The target, a bacterial 2Fe-2S ferredoxin-type domain-containing protein: MITFKLNGKTVQGDGGEYILPVAQRNGVEIPTLCHHKVLEPAGMCRLCTVELFDGRRSRFVTSCNYPIWEGMEVKTDSARVRQGRKLIVEMLLARCPDVPVLKRLGTEYGVEEPCLSG

The starting design, a 94-residue minibinder: PSRFRVFIRRRSAEEAADDFFTFVLMMADDEEEMRRFLSEFIKEYASEGKDLGELLRALKSFAKSLSESGEEDDYDDLGEFFELMFSEVEEELQ

Backbone model:
């Protein structure tokens, strides 16, 4: 059993679990497109990216395929994480503007209008 | 490839630089990839008819900010790396 911090709250998971399932069962929403077969495979779209502090440094990891370990500190919705998701959604909408889940994410993250046609 | 154009338009140079740093932090696996992304970003920024001087100034300001905000050591090495990388790419564009 592994104990770590998720948005400042202490949570627990089993060894070998990824961050995403632990976050989900603790009521923490992390956007993902791994269920959308047309857009990107799981872990490739990077929408599930979260901020990880290991006691020395912060960096981004993809929560859908990054294993939990003892004492990690995870922020799932920091300003930098939200900015990154907005950028990804903008890029995806430029390629696939008519996908309903992308339109909803665009509204959620403040993506105003497509910048590109073509 | 026009991957950066979607977030270059309708943005100030400061917003575009901040977005670029966020993209690199999330997407680049190593130093060489960071250089390629920066070179591509600068070329796309210029191709949109925008002021490269403003962009480079904003990028240098963010890089210096990362170097100086050392209480979260997670970004300080990147600040120095980006400052060096800007000099190299500036030379390539001349």
């Amino acid at each position: 059993m592994i104990t770590f911090k998720l948005n400042g709250k202490t949570v627990q998971g089993d060894g070998g679990e990824y961050i995403l399932p632990v976050a989900q069962r603790n009521g923490v929403e992390i956007p993902t497109l791994c269920h959308h077969k047309v857009l990107e495979p799981a872990g490739m779209c990077r929408l599930c990216t979260v901020e990880l502090f290991d006691g020395r440094r912060s960096r981004f990891v993809t929560s859908c395929n990054y294993p939990i370990w003892e004492g990690m500190e995870v922020k799932t919705d920091s300003a930098r994480v939200r900015q990154g998701r907005k950028l990804i959604v903008e890029m995806l909408l430029a390629r696939c503007p008519d996908v309903p889940v992308l339109k909803r994410l665009g509204t959620e993250y403040g993506v105003e209008e497509p910048c590109l046609s073509g | 490839p026009s991957r950066f154009r979607v977030f270059i338009r309708r943005r100030s140079a400061e917003e575009a630089a901040d977005d670029f740093f966020t993209f690199v932090l999330m997407m680049a696996d190593d130093e060489e990839e960071m250089r390629r992304f920066l070179s591509e970003f600068i070329k796309e920024y210029a191709s949109e008819g925008k002021d490269l001087g403003e962009l480079l100034r904003a990028l240098k300001s963010f890089a210096k900010s990362l170097s100086e905000s050392g209480e979260e050591d997670d970004y300080d090495d990147l600040g120095e790396f980006f400052e060096l990388m800007f000099s190299e790419v500036e030379e390539e564009l001349q």

The site combined a largely nonpolar helical surface of the target (Gly84, Leu87, Ile88, Met91, Ala94) with strands carrying Thr49, Glu51, Ser58 and Phe60. Target Arg46, Arg57, Arg80, Gln83 and Glu90 offered charged or polar partners. All structures and binding effects described here were predicted by computation, and none was measured.

In the starting binder's first helix, Met26 lay against target Thr49, Phe60, Gly84 and Ile88, while Asp18 and Thr22 made polar contacts with target Arg80 and Gln83. The binder's N-terminal loop reached target Leu87, Glu90 and Ala94, and a later loop, around binder Asp74, met target Glu51, Arg57 and Ser58.

The first variant put leucine in place of Phe7 and tyrosine in place of Asp74 in the binder, and predicted affinity rose. Phe7 had rested against target Leu87, whereas Leu7 reached Met91 as well, a reasonable match between aliphatic and sulfur-bearing side chains. Asp74 had contacted target Arg57 and hydrogen-bonded to Ser58, but Tyr74 had no consistent partner at this stage. The salt bridge to target Glu90 passed from binder Arg11 to Arg10. Either change could have supplied the gain, and both entered the working design.

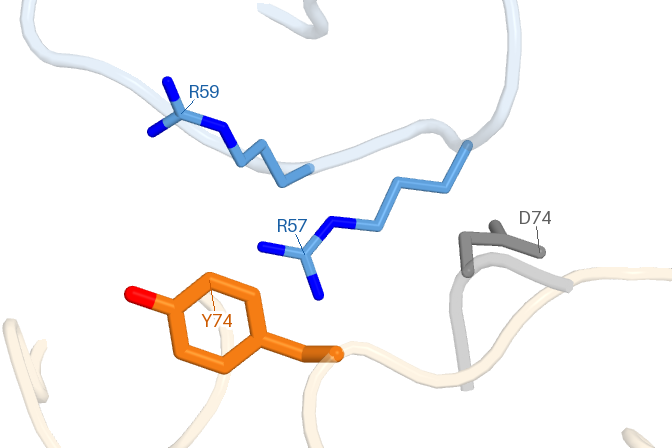
Tyrosine (orange, new) in place of binder Asp74 (gray, old), with target Arg57 and Arg59 in blue and the old binder laid onto the new pose. Throughout, dashed lines are the polar contacts of just the one model drawn; the text goes by what most predictions agree on, which may be fewer bonds.

With leucine in place of Pro1, glutamine in place of Arg10 and phenylalanine in place of Leu25, predicted affinity fell. Pro1 had grazed target Arg95, Arg10 had paired with target Glu90, and Leu25 had leaned on target Phe60. The variant could not be placed reliably, so lost charge and added bulk were only possible explanations. The working design stayed as it was.

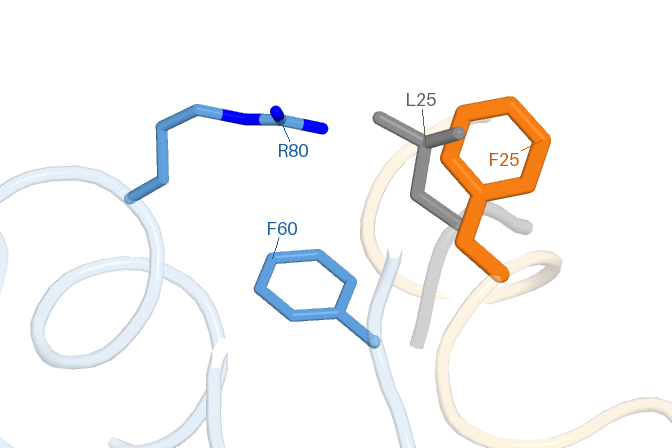
Phenylalanine in place of binder Leu25, with target Phe60 and Arg80.

Isoleucine in place of Ala28, together with aspartate in place of Tyr74, was strongly disfavored by the calculation and was dropped. Ala28, just past the first helix, had only brushed target Arg46, and Tyr74 had lacked a regular contact. No dependable binding geometry emerged. Since the starting design had accommodated Asp74, the branched isoleucine was the likelier suspect, though it was not isolated.

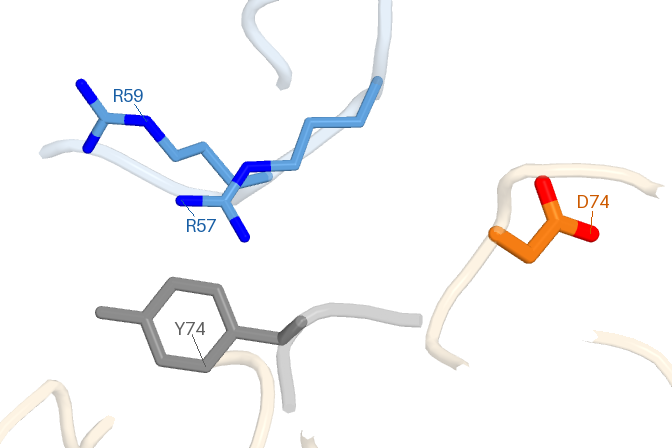
Aspartate in place of binder Tyr74, with target Arg57 and Arg59, the variant laid onto the earlier design's pose.

Another variant carried tyrosine in place of Val6, tyrosine in place of Asp19 and alanine in place of Thr22. It was predicted to be severely damaging. Val6 had sat against target Glu90 and Met91, Asp19 against target Leu87, and Thr22 had hydrogen-bonded to target Gln83. Alanine has no hydroxyl for that bond, and the new rings may have crowded the helical surface, but the variant's placement was too uncertain to tell. None of the changes was kept.

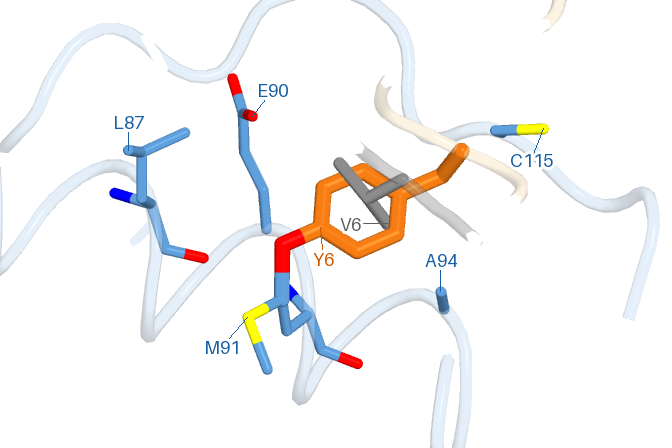
Tyrosine in place of binder Val6, with target Leu87, Glu90, Met91, Ala94 and Cys115.

With asparagine in place of Leu25 and glutamine in place of Met26, predicted affinity fell steeply. Both original helix residues had covered target Phe60, and Met26 had also reached target Thr49, Gly84 and Ile88, with a backbone hydrogen bond to Arg46. The variant found no convincing position and was discarded. Amides are costly to bury without hydrogen-bond partners, which probably made this pair a poor match for the nonpolar patch.

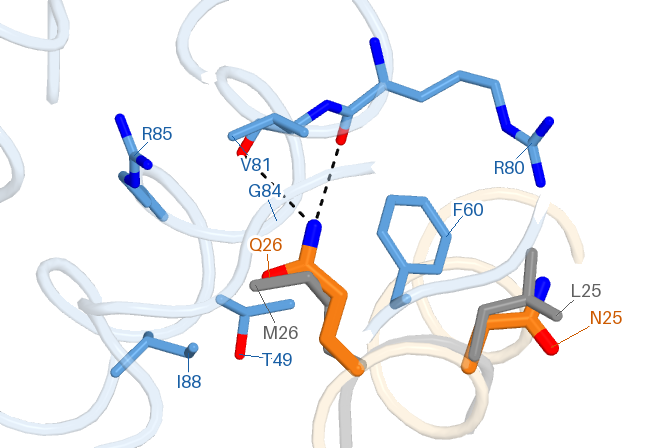
Glutamine in place of binder Met26 and asparagine in place of Leu25, with target Thr49, Phe60, Arg80, Val81, Gly84, Arg85 and Ile88.

Phenylalanine in place of Leu25 was then combined with isoleucine in place of Ala28, and the calculation strongly disfavored the pair. Larger side chains now stood at the positions that had faced target Phe60 and Arg46, and no trustworthy complex resulted. Each change had already appeared in a disfavored variant, which suggested limited room around this end of the helix. Neither was retained.

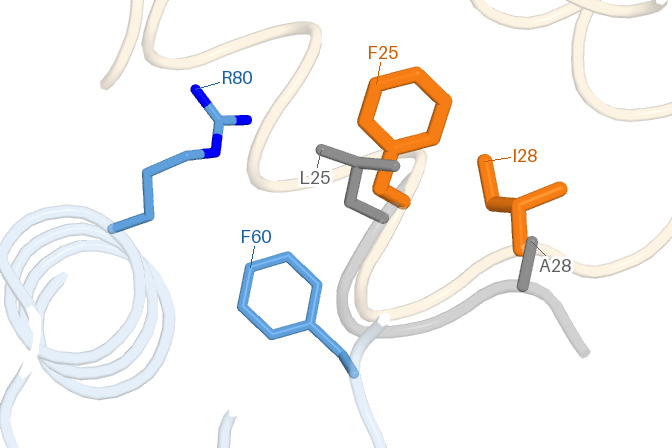
Phenylalanine in place of binder Leu25 and isoleucine in place of Ala28, with target Phe60 and Arg80.

Glycine in place of Ser2, methionine in place of Leu25, glutamate in place of Lys60 and glutamate in place of Asp73 were together favored by the calculation. Met25 preserved the nonpolar contact with target Phe60. The longer Glu73 just reached target Arg57 and Ser58, which Asp73 had not, perhaps adding a weak attraction to the arginine. Binder positions 2 and 60 had no persistent target partner before or after. All four changes joined the working design, their separate shares unknown.

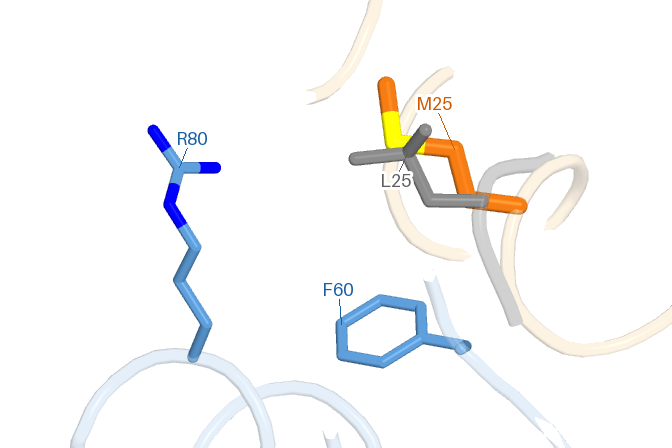
Methionine in place of binder Leu25, with target Phe60 and Arg80.

The next variant had glycine in place of Arg10, leucine in place of Phe37, glutamate in place of Gly70 and lysine in place of Leu93. Predicted affinity fell sharply, and it was set aside. Of these residues only Arg10 had held the target consistently, through its salt bridge to Glu90, and glycine offered no substitute. Binder Arg11 took over that bridge, and binder Asp19 and Thr22 gained hydrogen bonds to target Gln83, without making up the loss.

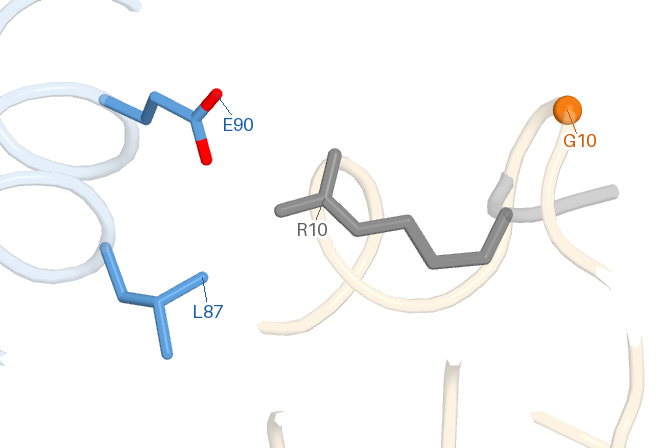
Glycine in place of binder Arg10, with target Leu87 and Glu90.

Lysine in place of Arg3 with asparagine in place of Asp19 was predicted to be damaging and was not adopted. Position 3 still skimmed target Met91, and position 19 still lay against target Leu87. The bridge to target Glu90 shifted from binder Arg10 to Arg11, which may have mattered, but the changed residues' own contacts did not explain the decline.

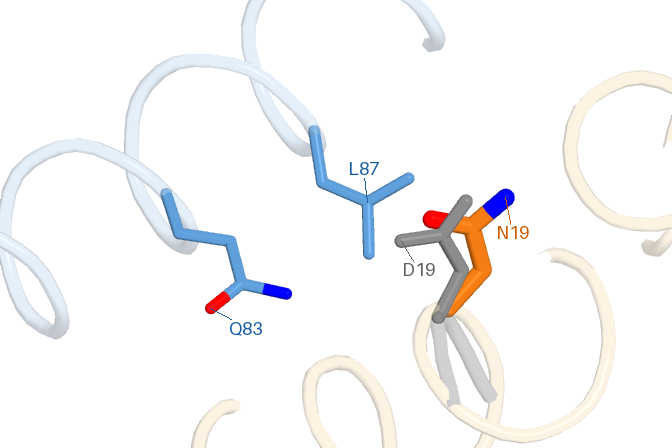
Asparagine in place of binder Asp19, with target Gln83 and Leu87.

A variant with phenylalanine in place of Arg10 and tyrosine in place of Asp29 was heavily disfavored by the calculation. Both loop residues had formed salt bridges, Arg10 with target Glu90 and Asp29 with target Arg46. Phe10 found no lasting partner, and Tyr29 only grazed that arginine. Binder Leu7 gained contact with target Leu87, and binder Arg11 with target Glu90, but neutral rings seemed poor replacements for complementary charges. The working design was unchanged.

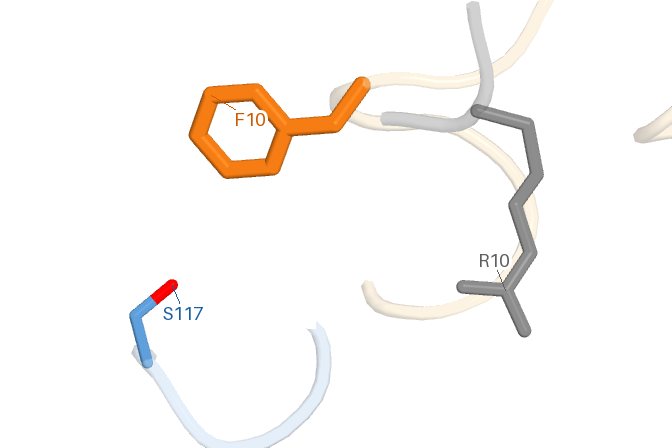
Phenylalanine in place of binder Arg10, with target Ser117, the old binder laid onto the new pose.

Glycine in place of Arg10, now on its own, was predicted to be severely damaging. Position 10 again lost its bridge to target Glu90, and binder Arg11 again stepped in. Binder Arg3 and Thr22 gained contacts with target Met91 and Gln83 respectively, while binder Tyr74 lost one it had developed with target Ser58. This isolated the value of Arg10, which was retained. Its charge and reach probably mattered, and glycine may also have loosened the loop.

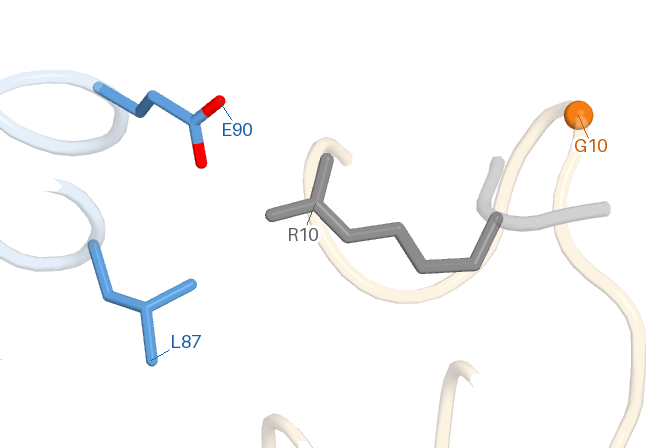
Target Leu87 and Glu90 beside glycine in place of binder Arg10.

With lysine in place of Arg3, leucine in place of Asp29 and tryptophan in place of Glu73, predicted affinity fell. Lys3 stayed marginally in touch with target Met91, as did Trp73 with target Arg57 and Ser58. Leu29 gave up the salt bridge to target Arg46, the most visible candidate for the decline, although Lys3 had also featured in an earlier loss. A new hydrogen bond from binder Asp19 to target Gln83 did not compensate, and the variant was dropped.

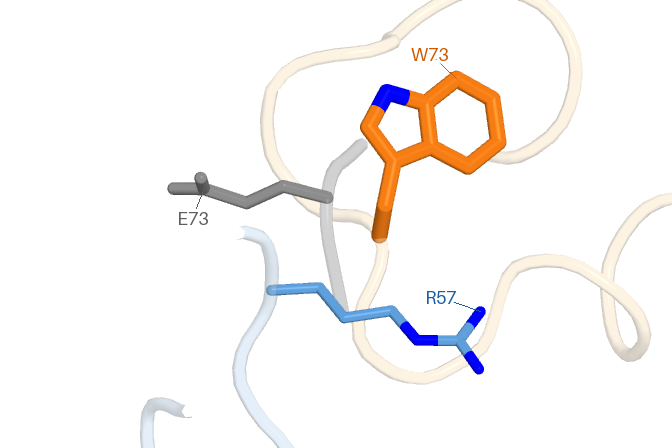
Tryptophan in place of binder Glu73, with target Arg57.

Arginine in place of Asp77, a single change, was predicted to be advantageous. This loop aspartate had formed a salt bridge with target Arg57, whereas Arg77 held nothing on the target consistently. Elsewhere, binder Arg3 settled against target Met91, binder Leu7 against target Leu87, and binder Asp19 hydrogen-bonded to target Gln83. The benefit therefore looked indirect, perhaps from a better seating on the helical surface. Arg77 was carried forward.

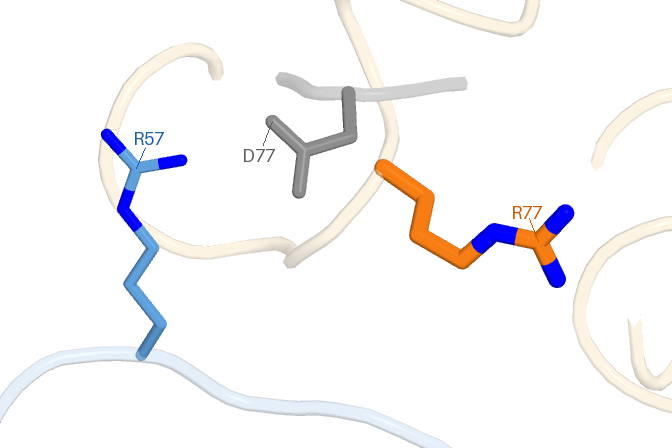
Arginine in place of binder Asp77, with target Arg57.

Proline in place of Val6, methionine in place of Phe41 and alanine in place of Glu72 came next, and predicted affinity rose. Val6 had contacted target Glu90 and Met91, while Pro6 rested on target Ala94, and binder Arg3 lost its hold on target Met91. Proline may have usefully stiffened the loop. Binder positions 41, in the second helix, and 72, in the later loop, had no regular target contacts but could have acted through the fold. The working design took all three.

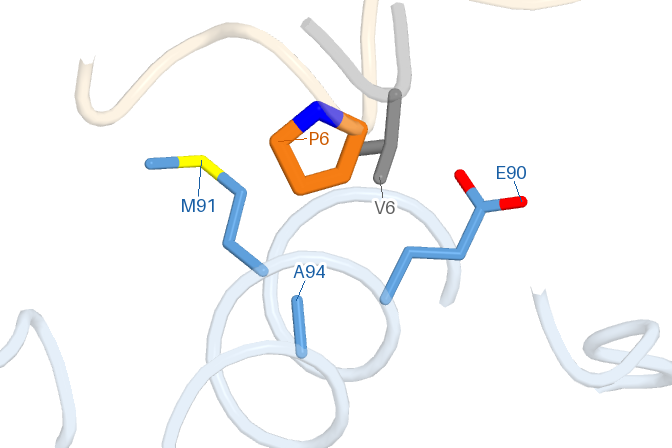
Proline in place of binder Val6, with target Glu90, Met91 and Ala94.

Arginine in place of Met26 came with aspartate in place of Glu73, and predicted affinity fell greatly. Met26 had been nestled among target Thr49, Phe60 and Gly84, whereas Glu73 had only skirted target Arg56 and Arg57. The variant's binding mode was unresolved, and it was rejected. The likelier cause was a positive charge pushed into a mostly nonpolar spot flanked by target arginines.

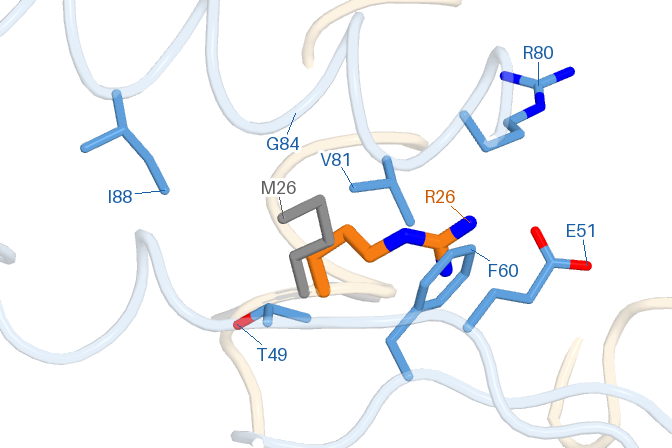
Arginine in place of binder Met26, with target Thr49, Glu51, Phe60, Arg80, Val81, Gly84 and Ile88, the variant laid onto the earlier design's pose.

Threonine in place of Val24 and alanine in place of Leu78 were jointly favored by the calculation. Neither position, in the first and fourth helices respectively, engaged the target steadily before or after. However, binder Asp18 gained a backbone hydrogen bond to target Gln83, and binder Tyr75 came to rest against target Glu51 and hydrogen-bond to it. Altered packing within the binder may have presented these residues better. Both changes entered the working design.

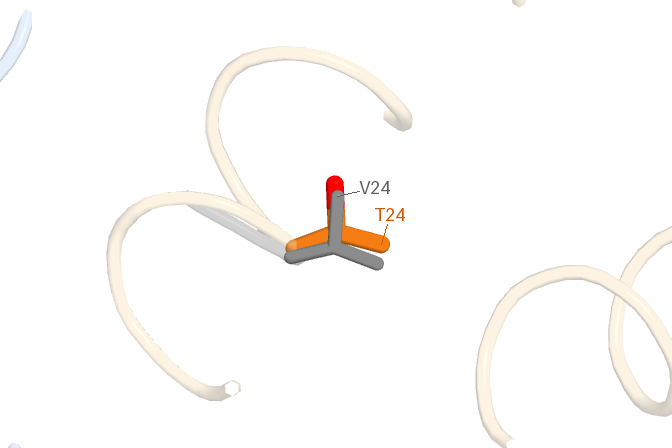
Threonine in place of binder Val24, with no target residue near enough to be drawn.

A variant with valine in place of Pro6, lysine in place of Arg10, leucine in place of Met25 and phenylalanine in place of Tyr74 was disfavored by the calculation. Phe74 kept the tyrosine's contacts with target Phe53 and Ser58, including a main-chain hydrogen bond to the serine, but lacked the hydroxyl that had bonded to target Glu51. Binder Tyr75 lost that glutamate too. Arg10 had by now paired with target Glu112, whereas Lys10 paired with target Glu90 and touched Cys115. Val6 added target Glu90 and Cys115 to the Ala94 contact, and Leu25 stayed on target Phe60. Despite other gains, including a bridge from binder Glu33 to target Arg46, the variant was not kept. The loss of the hydrogen bonds to target Glu51 was a plausible but unproven cause.

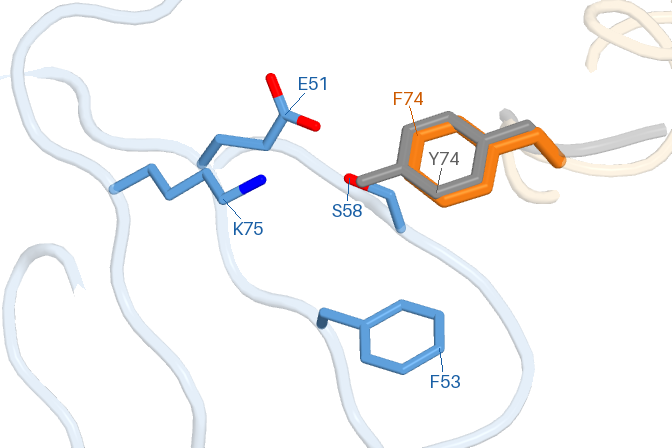
Phenylalanine in place of binder Tyr74, with target Glu51, Phe53, Ser58 and Lys75.

Leucine in place of Met25 with glutamate in place of Lys64 was predicted to be tolerated, leaving computed affinity about the same. Leucine covered target Phe60 as methionine had, and binder position 64, in the third helix, had no stable target partner either way. Either nonpolar side chain therefore seemed adequate at position 25. With no advantage shown, the working design stood.

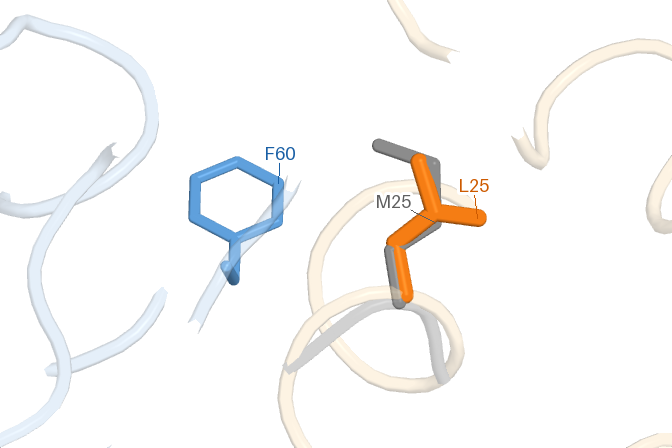
Leucine in place of binder Met25, with target Phe60.

The best design overall was the working design completed by Thr24 and Ala78, which the calculation strongly favored over the start. It also carried Gly2, Pro6, Leu7, Met25, Met41, Glu60, Ala72, Glu73, Tyr74 and Arg77, and its interface was predicted with confidence.

Its sequence: PGRFRPLIRRRSAEEAADDFFTFTMMMADDEEEMRRFLSEMIKEYASEGKDLGELLRALESFAKSLSESGEAEYYDRAGEFFELMFSEVEEELQ

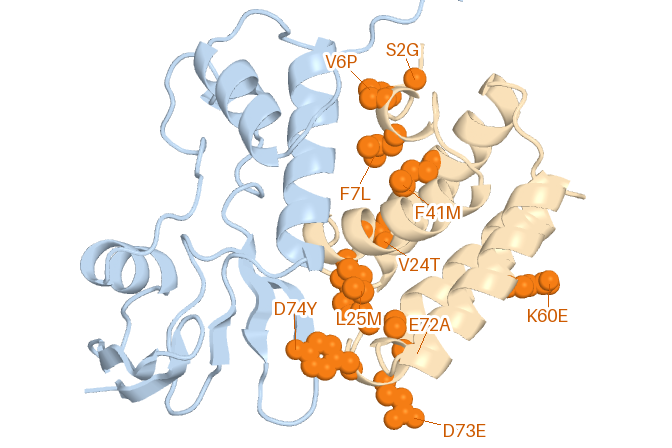
The whole final complex, with the target in pale blue, the binder in pale orange and side chains that differ from the start as orange spheres.

Taken together, the predictions favored a binder helix with a nonpolar center: methionine or leucine at 25 against target Phe60, Met26 among target Thr49, Phe60 and Gly84, and Phe23 and Met27 over target Leu87, Met91 and Ile88. Binder Phe4, Pro6 and Leu7 extended this cover across target Met91 and Ala94. Around it they favored complementary polar groups, with binder Asp18, Asp19 and Thr22 serving the target's Arg80 and Gln83 region, and binder Asp29 meeting target Arg46. Arginine at 10 had the most direct support, and it finished paired with target Glu112 while binder Arg11 held target Glu90. At the target's strands, the preferred design used tyrosines at 74 and 75, whose rings provided packing and whose hydroxyls could bond to target Glu51.

The predictions went against glycine at binder position 10 and, in combined changes, against polar or charged residues at 26, asparagine or phenylalanine at 25, isoleucine at 28, and loss of the acids at 19 and 29. They did not favor every salt bridge, since arginine at binder position 77 was preferred to an aspartate that had paired with target Arg57.